Researcher: Which surface of the target does this nanobody cover?

Modeller: It covers a patch of strands and neighbouring loops, mixing hydrophobic and polar side chains, on an OB-fold nucleic acid binding domain-containing protein from Dermacoccus. All structures and binding changes here are computed predictions, not measurements.

Researcher: The target sequence is: MCPHAHRVTTSATDAMPTRGHAEKPSTAAGILARHTASEWIGTQGEQLRLRVVVEHVTAARRTFTYVLRVEGTNDLLEWSTQRRYGITEGERLALSGLVKAHTTPDATRVTVLRDCFNPLRMT

The starting nanobody, numbered sequentially rather than by an antibody scheme, is: QLQLVESGGGLVQAGGSMRLSCAASGSIRNYIMGWHRQAPGKQRELVAAIWDDWPVYDDSVKGRFTISRDNTKNTVYLQMNSLKVEDTAVYYCARIETEGPQKNYWGQGTQVTVSS

Predicted starting complex, target first:
Amino acid sequence: MCPHAHRVTTSATDAMPTRGHAEKPSTAAGILARHTASEWIGTQGEQLRLRVVVEHVTAARRTFTYVLRVEGTNDLLEWSTQRRYGITEGERLALSGLVKAHTTPDATRVTVLRDCFNPLRMT
Amino acid sequence: QLQLVESGGGLVQAGGSMRLSCAASGSIRNYIMGWHRQAPGKQRELVAAIWDDWPVYDDSVKGRFTISRDNTKNTVYLQMNSLKVEDTAVYYCARIETEGPQKNYWGQGTQVTVSS
């Protein structure tokens, strides 16, 4: 079974489940499904300072939404901004932000951050 | 505009220590400051950065190097301990910009050579 791309545009019959396919970009739903062991971190209003990996980037309506994972854990974060940083999937960041909320999209625990100004790109 | 001047580099034997300094011509308060290095034939890479009082390190130097800053002197430091031959590089001080390394302010660099 092929993994989802950033955007699952169509299903297509693959003549065989073959090797040699390029690695597909993940979707937000696919990231959530692969991290069901995620735990919430912090409490509302708490400042967190974390090293994270960018798991997914969605750009819609002048908003960039990042799904992040805390390095060395399965814990997922979400951060949205209207600022164009040029951050891409797979990048490592050092960032500081405030806990806005704890959510459960698709039954997976995600900590939502706000005020993540000046994320430091480690890569 | 902003000028960054590194000092403290030189030749050191493996296992030794060295301290680099970076003097800024203006305030560094509230900026992310960092050290990068470039070995011969390699791309410039982040070694350490410090956001206010929060330091972060590349895995290759964690536990051996310490970044610090003195905002009243507009100076950033890199204490390097347990030096290895692979630490040989030109070390650059930077004010790190969130838009990417092409927007950073860079110093001229200081050579660090670690001999075995």

With that as the template, meaning the best design so far, what does W54L+I96L do?

Modeller: The binder's Trp54, in CDR2, lies against target Arg49, Leu50, Ala94 and Leu95, while its Ile96, in CDR3, meets target Leu120. The pair is predicted to diminish binding greatly. The nanobody cannot be placed reliably, so its contacts are unknown. Leucine may cover too little of the strands, but neither mutation can be blamed alone.

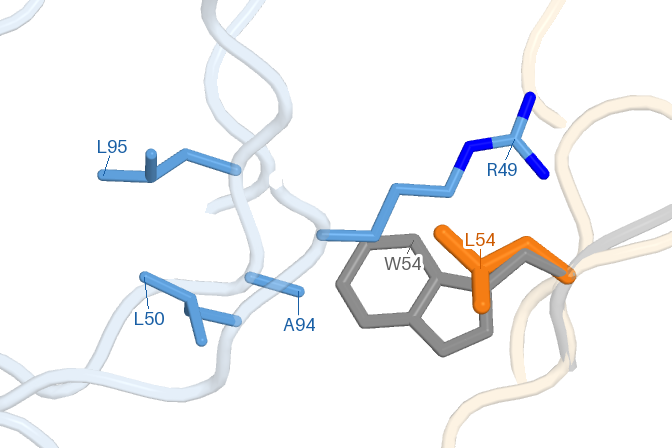
W54L overlaid on the template's pose, with the old side chain gray, the new one orange, and target Arg49, Leu50, Ala94 and Leu95 blue. Each close-up shows one of several predicted models, with close polar atoms joined by dashes; a bond that most other predictions lack is treated as absent in the text.

Researcher: What about G100Y?

Modeller: Gly100, in CDR3, makes no consistent contact with the target. The mutation is predicted to boost binding, and this design becomes the template. Tyr100 has no regular partner either, but binder Thr98 gains a hydrogen bond to target Asn118 and contact with target Pro119. Replacing a flexible glycine may settle the loop.

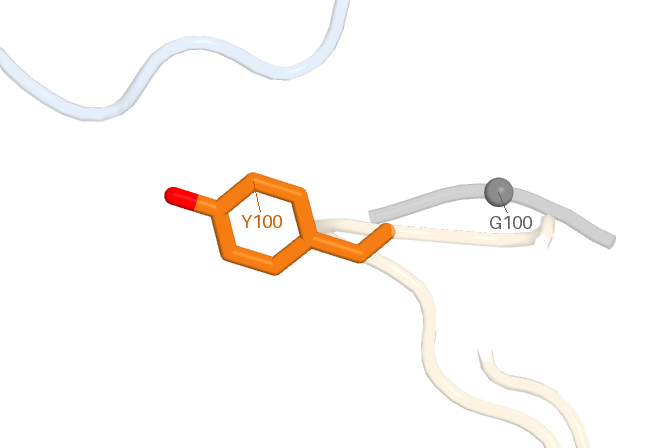
G100Y, with the old binder overlaid on the new pose and no target residue close enough to draw.

Researcher: And D52G?

Modeller: Asp52, in CDR2, forms a salt bridge with target Arg49 in the starting design but has no stable target partner in the template. Glycine is predicted to diminish binding sharply. No dependable placement emerges, and contacts do not explain the loss. Perhaps the added flexibility unsettles CDR2.

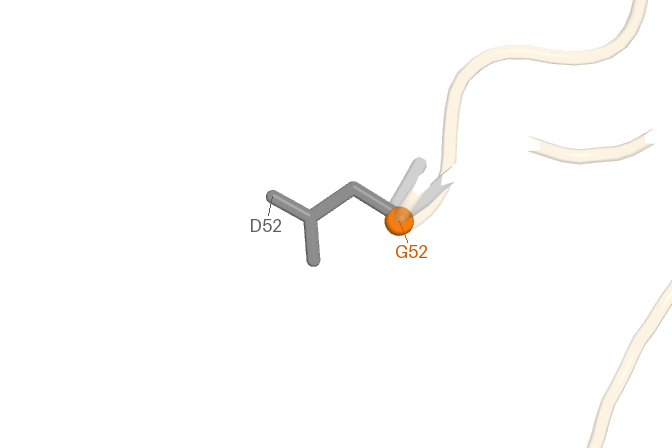
D52G overlaid on the template's pose, with no target residue near enough to show.

Researcher: How does W54Y+T98Y fare?

Modeller: Binder Trp54 rests on target Arg49, Ala94 and Leu95. Binder Thr98 hydrogen-bonds to target Asn118 and also touches the target's Pro119 and Leu120. Together, the tyrosines are predicted to diminish binding severely, leaving the complex's geometry uncertain. The smaller ring at 54, the extra bulk at 98, or both could be responsible.

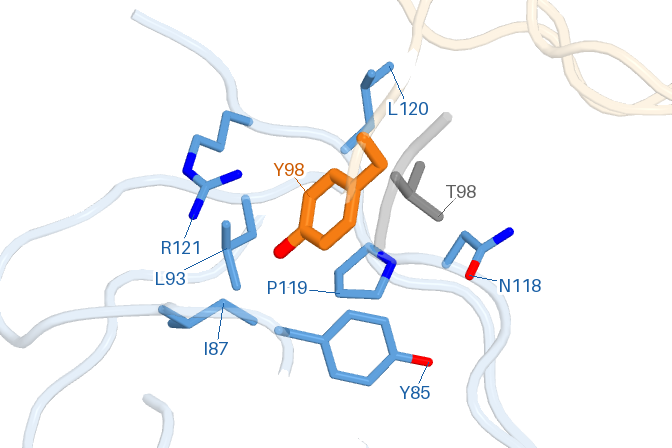
T98Y among target residues including Tyr85, Asn118, Pro119 and Leu120.

Researcher: What happens with I32V?

Modeller: Ile32, in CDR1, only grazes target Asn118. Trimming it is predicted to diminish binding, so the template stays. Valine keeps that glancing contact, but binder Trp51 loses touch with target Ser96, suggesting an indirect effect on CDR2 packing.

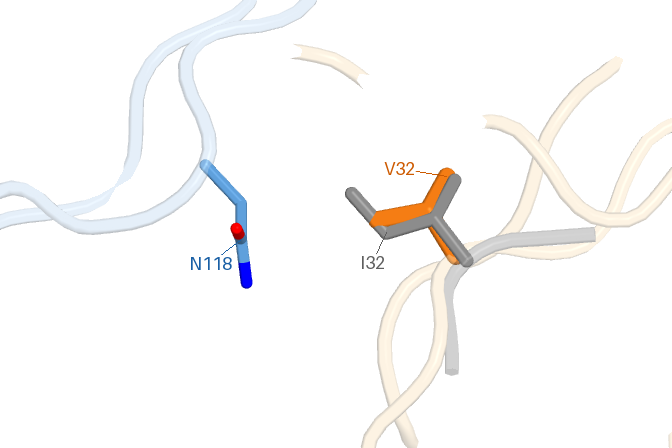
I32V beside target Asn118.

Researcher: And I32V+W51I?

Modeller: Binder Ile32 again starts by brushing target Asn118, while Trp51, in CDR2, lies against target Ser96 and Asn118. This combination is predicted to boost binding greatly, and both mutations join G100Y in the template. Binder Val32 now sits against target Asn118, binder Ile51 meets target Leu120, and binder Trp54 extends its contact to target Ser96.

Because I32V alone is unfavorable, W51I makes the difference, though it may depend on Val32. A compact hydrophobic side chain plausibly suits the target's leucine and lets its neighbours settle closer.

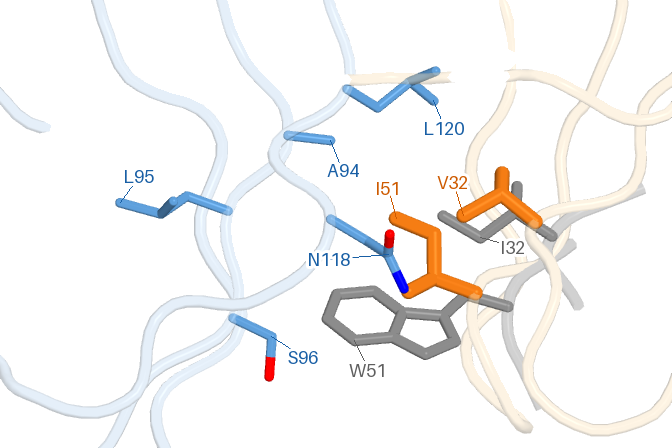
I32V+W51I with target Ala94, Leu95, Ser96, Asn118 and Leu120.

Researcher: What does R29S do?

Modeller: Arg29, in CDR1, has no persistent contact with the target. Serine is predicted to leave binding about the same and is not carried forward. It also finds no partner, which probably explains why losing the charge matters little.

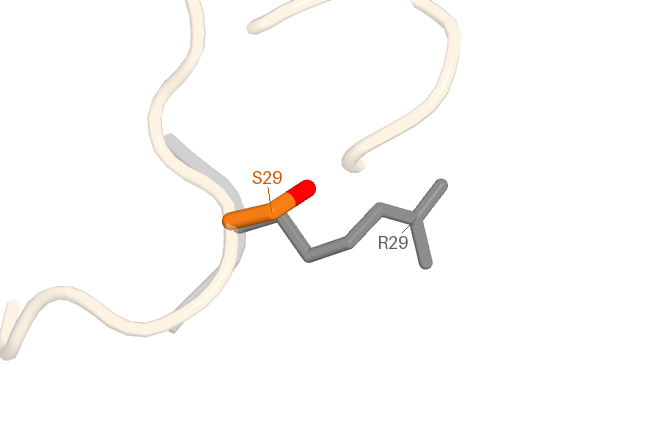
R29S, with no target residue within drawing distance.

Researcher: How about W54V?

Modeller: Binder Trp54 now spans target Arg49, Leu50, Ala94, Leu95 and Ser96. Valine is predicted to diminish binding drastically, with no trustworthy arrangement of the two proteins. This design isolates position 54, and a small branched side chain probably cannot replace the broad indole ring lying across the strands.

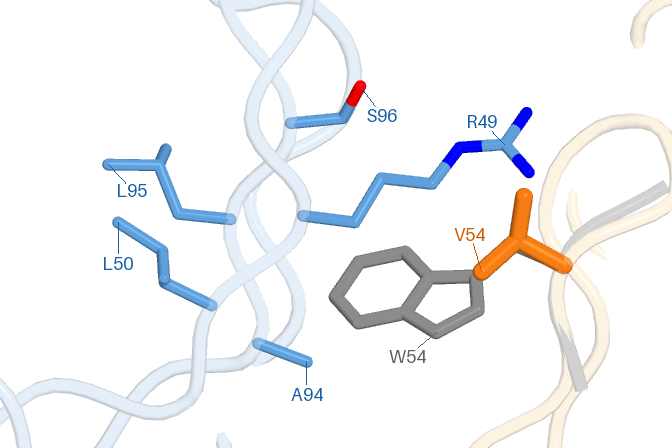
W54V overlaid on the template's pose, with target Arg49, Leu50, Ala94, Leu95 and Ser96.

Researcher: And W54E+I96Y?

Modeller: Binder Trp54 covers that same patch, and binder Ile96 touches target Leu120. Changing both is predicted to diminish binding greatly, and the new contacts cannot be assigned. Glutamate could in principle pair with target Arg49, but it offers little hydrophobic surface. Tyrosine might also crowd its site, and the two effects cannot be separated.

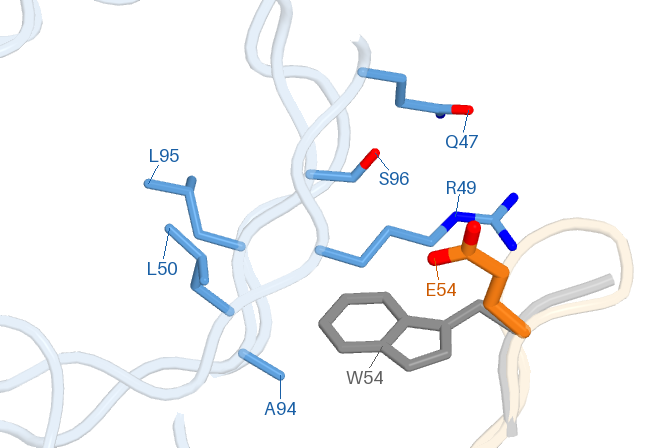
W54E overlaid on the template's pose, with target Gln47, Arg49, Leu50, Ala94, Leu95 and Ser96.

Researcher: What comes of I51L?

Modeller: Binder Ile51 leans against target Leu120. The swap is predicted to diminish binding. Leucine reaches the same partner, so the contacts do not explain the difference. Isoleucine's branch close to the backbone may simply fit better.

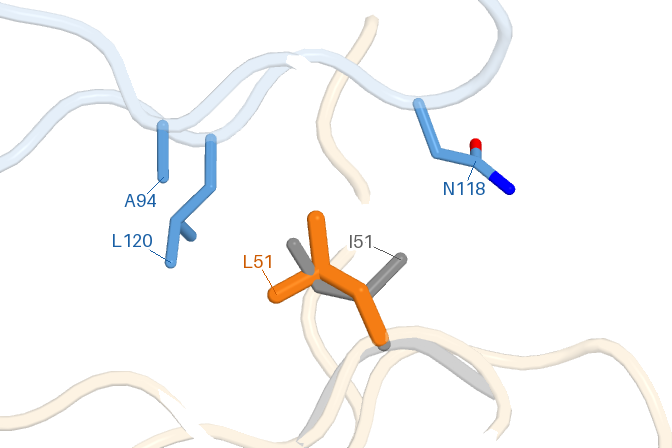
I51L near target Ala94, Asn118 and Leu120.

Researcher: What about V56Y?

Modeller: Val56, in CDR2, nestles against target Ala94 and Met122. Tyrosine there is predicted to diminish binding steeply. The nanobody has no well-defined position, possibly because the large ring does not fit a space suited to valine.

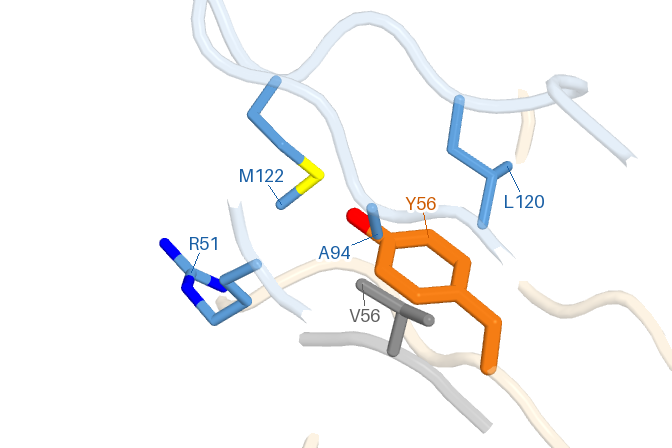
V56Y with target Arg51, Ala94, Leu120 and Met122.

Researcher: How does D53S+W54Y compare with the template?

Modeller: Binder Asp53 forms a salt bridge with target Arg49, beside the strand patch under binder Trp54. These mutations are predicted to diminish binding by a wide margin. The nanobody shifts, with its Ser53 hydrogen-bonding to target Arg49 and its Tyr54 touching only that arginine. Losing the charge pair and losing strand coverage may both contribute.

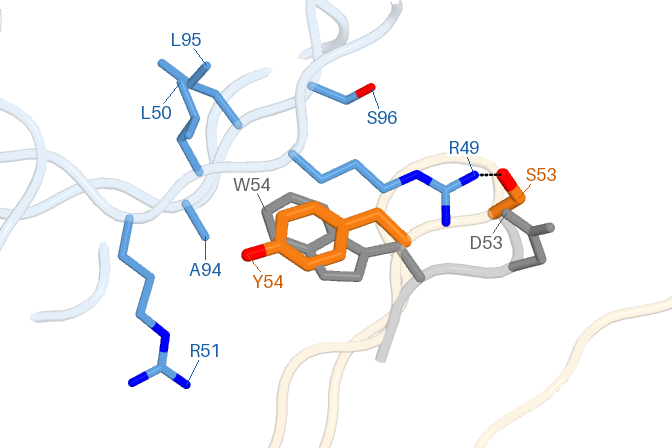
D53S+W54Y with target Arg49, Leu50, Arg51, Ala94, Leu95 and Ser96.

Researcher: And I51R?

Modeller: Binder Ile51 makes a hydrophobic contact with target Leu120. Arginine is predicted to diminish binding severely, and no reliable docking results. A long, charged side chain is probably costly to bury beside leucine.

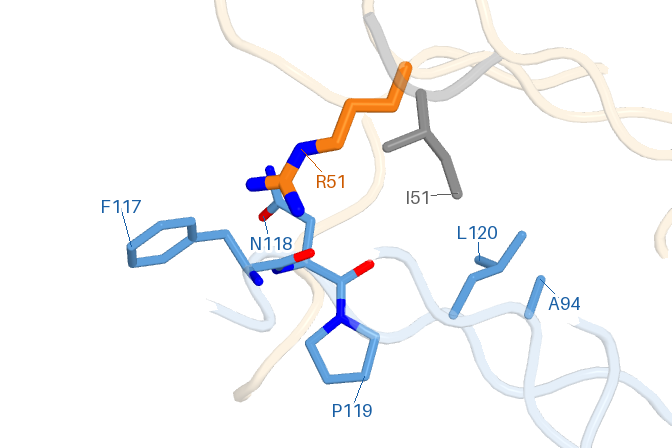
I51R overlaid on the template's pose, with target Ala94, Phe117, Asn118, Pro119 and Leu120.

Researcher: What does D53E do?

Modeller: Binder Asp53 pairs with the positive charge of target Arg49. Lengthening it is predicted to diminish binding. Glutamate keeps the charge but holds no lasting contact, so the salt bridge seems to depend on reach and geometry too.

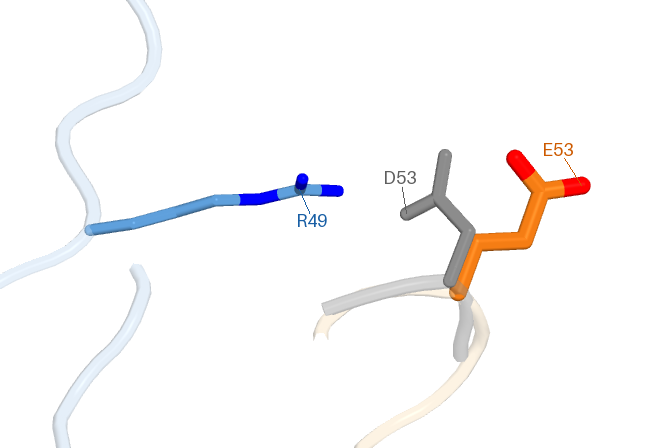
D53E beside target Arg49.

Researcher: How about V56A?

Modeller: Binder Val56 touches target Ala94 and Met122. Shrinking it is predicted to diminish binding greatly, leaving the nanobody's placement unresolved. Alanine may leave a gap. Taken with the tyrosine design, this suggests a site with a narrow size preference.

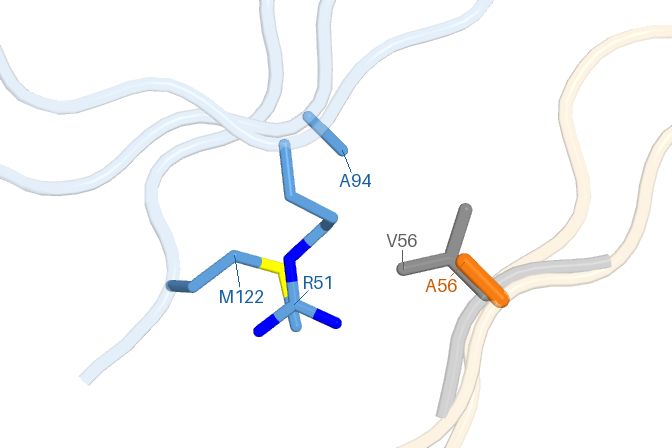
V56A overlaid on the template's pose, with target Arg51, Ala94 and Met122.

Researcher: And N30T+T98L?

Modeller: Asn30, in CDR1, skims target Asn118. Binder Thr98 hydrogen-bonds to that residue and rests against it and target Pro119. Predicted binding is essentially unchanged, so the template stays. Binder Thr30 has no regular partner, binder Leu98 touches target Tyr85, Asn118, Pro119 and Leu120, and binder Ile51 gains contact with target Asn118. Wider packing may offset the lost hydrogen bond.

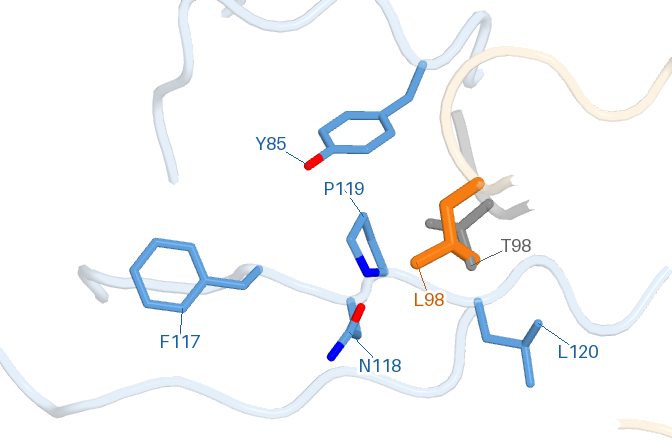
T98L with target Tyr85, Phe117, Asn118, Pro119 and Leu120.

Researcher: Which design is best overall?

Modeller: It is I32V+W51I+G100Y, which is predicted to boost binding greatly over the start, with moderate confidence in the modelled interface. Its sequence is: QLQLVESGGGLVQAGGSMRLSCAASGSIRNYVMGWHRQAPGKQRELVAAIIDDWPVYDDSVKGRFTISRDNTKNTVYLQMNSLKVEDTAVYYCARIETEYPQKNYWGQGTQVTVSS

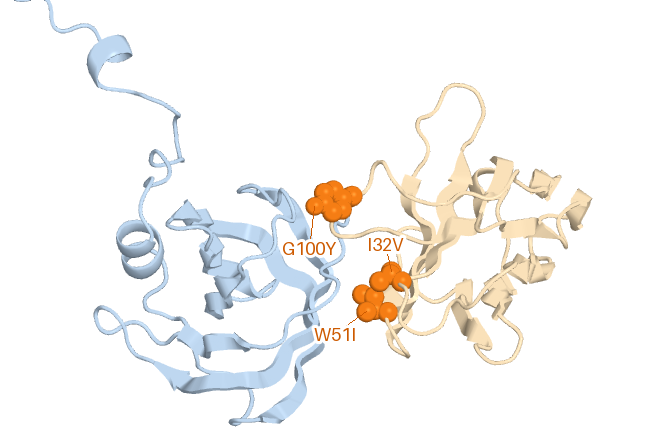
The whole final complex, with the target pale blue, the binder pale orange and the I32V+W51I+G100Y side chains as orange spheres.

Researcher: What does this target want from a binder?

Modeller: The predictions favor a closely fitted CDR2. Binder Trp54 spreads a broad aromatic ring over the strands, and every design replacing it fares far worse. Compact, branched hydrophobic side chains suit the positions nearby, with binder Ile51 against target Leu120 and binder Val56 against target Ala94 and Met122. Binder Asp53 supplies a short acidic partner for target Arg49.

Along the target's loop, binder Val32 meets target Asn118, though valine is favored only alongside Ile51. Binder Ile96 adds hydrophobic contact with target Leu120, and binder position 98 accepts hydrogen-bonding threonine or, alongside N30T, leucine. Tyrosine at binder position 100 appears to help indirectly.

The predictions argue against glycine at binder position 52, arginine or leucine at 51, a longer acid at 53, a smaller side chain at 54, and a much larger or smaller one at 56.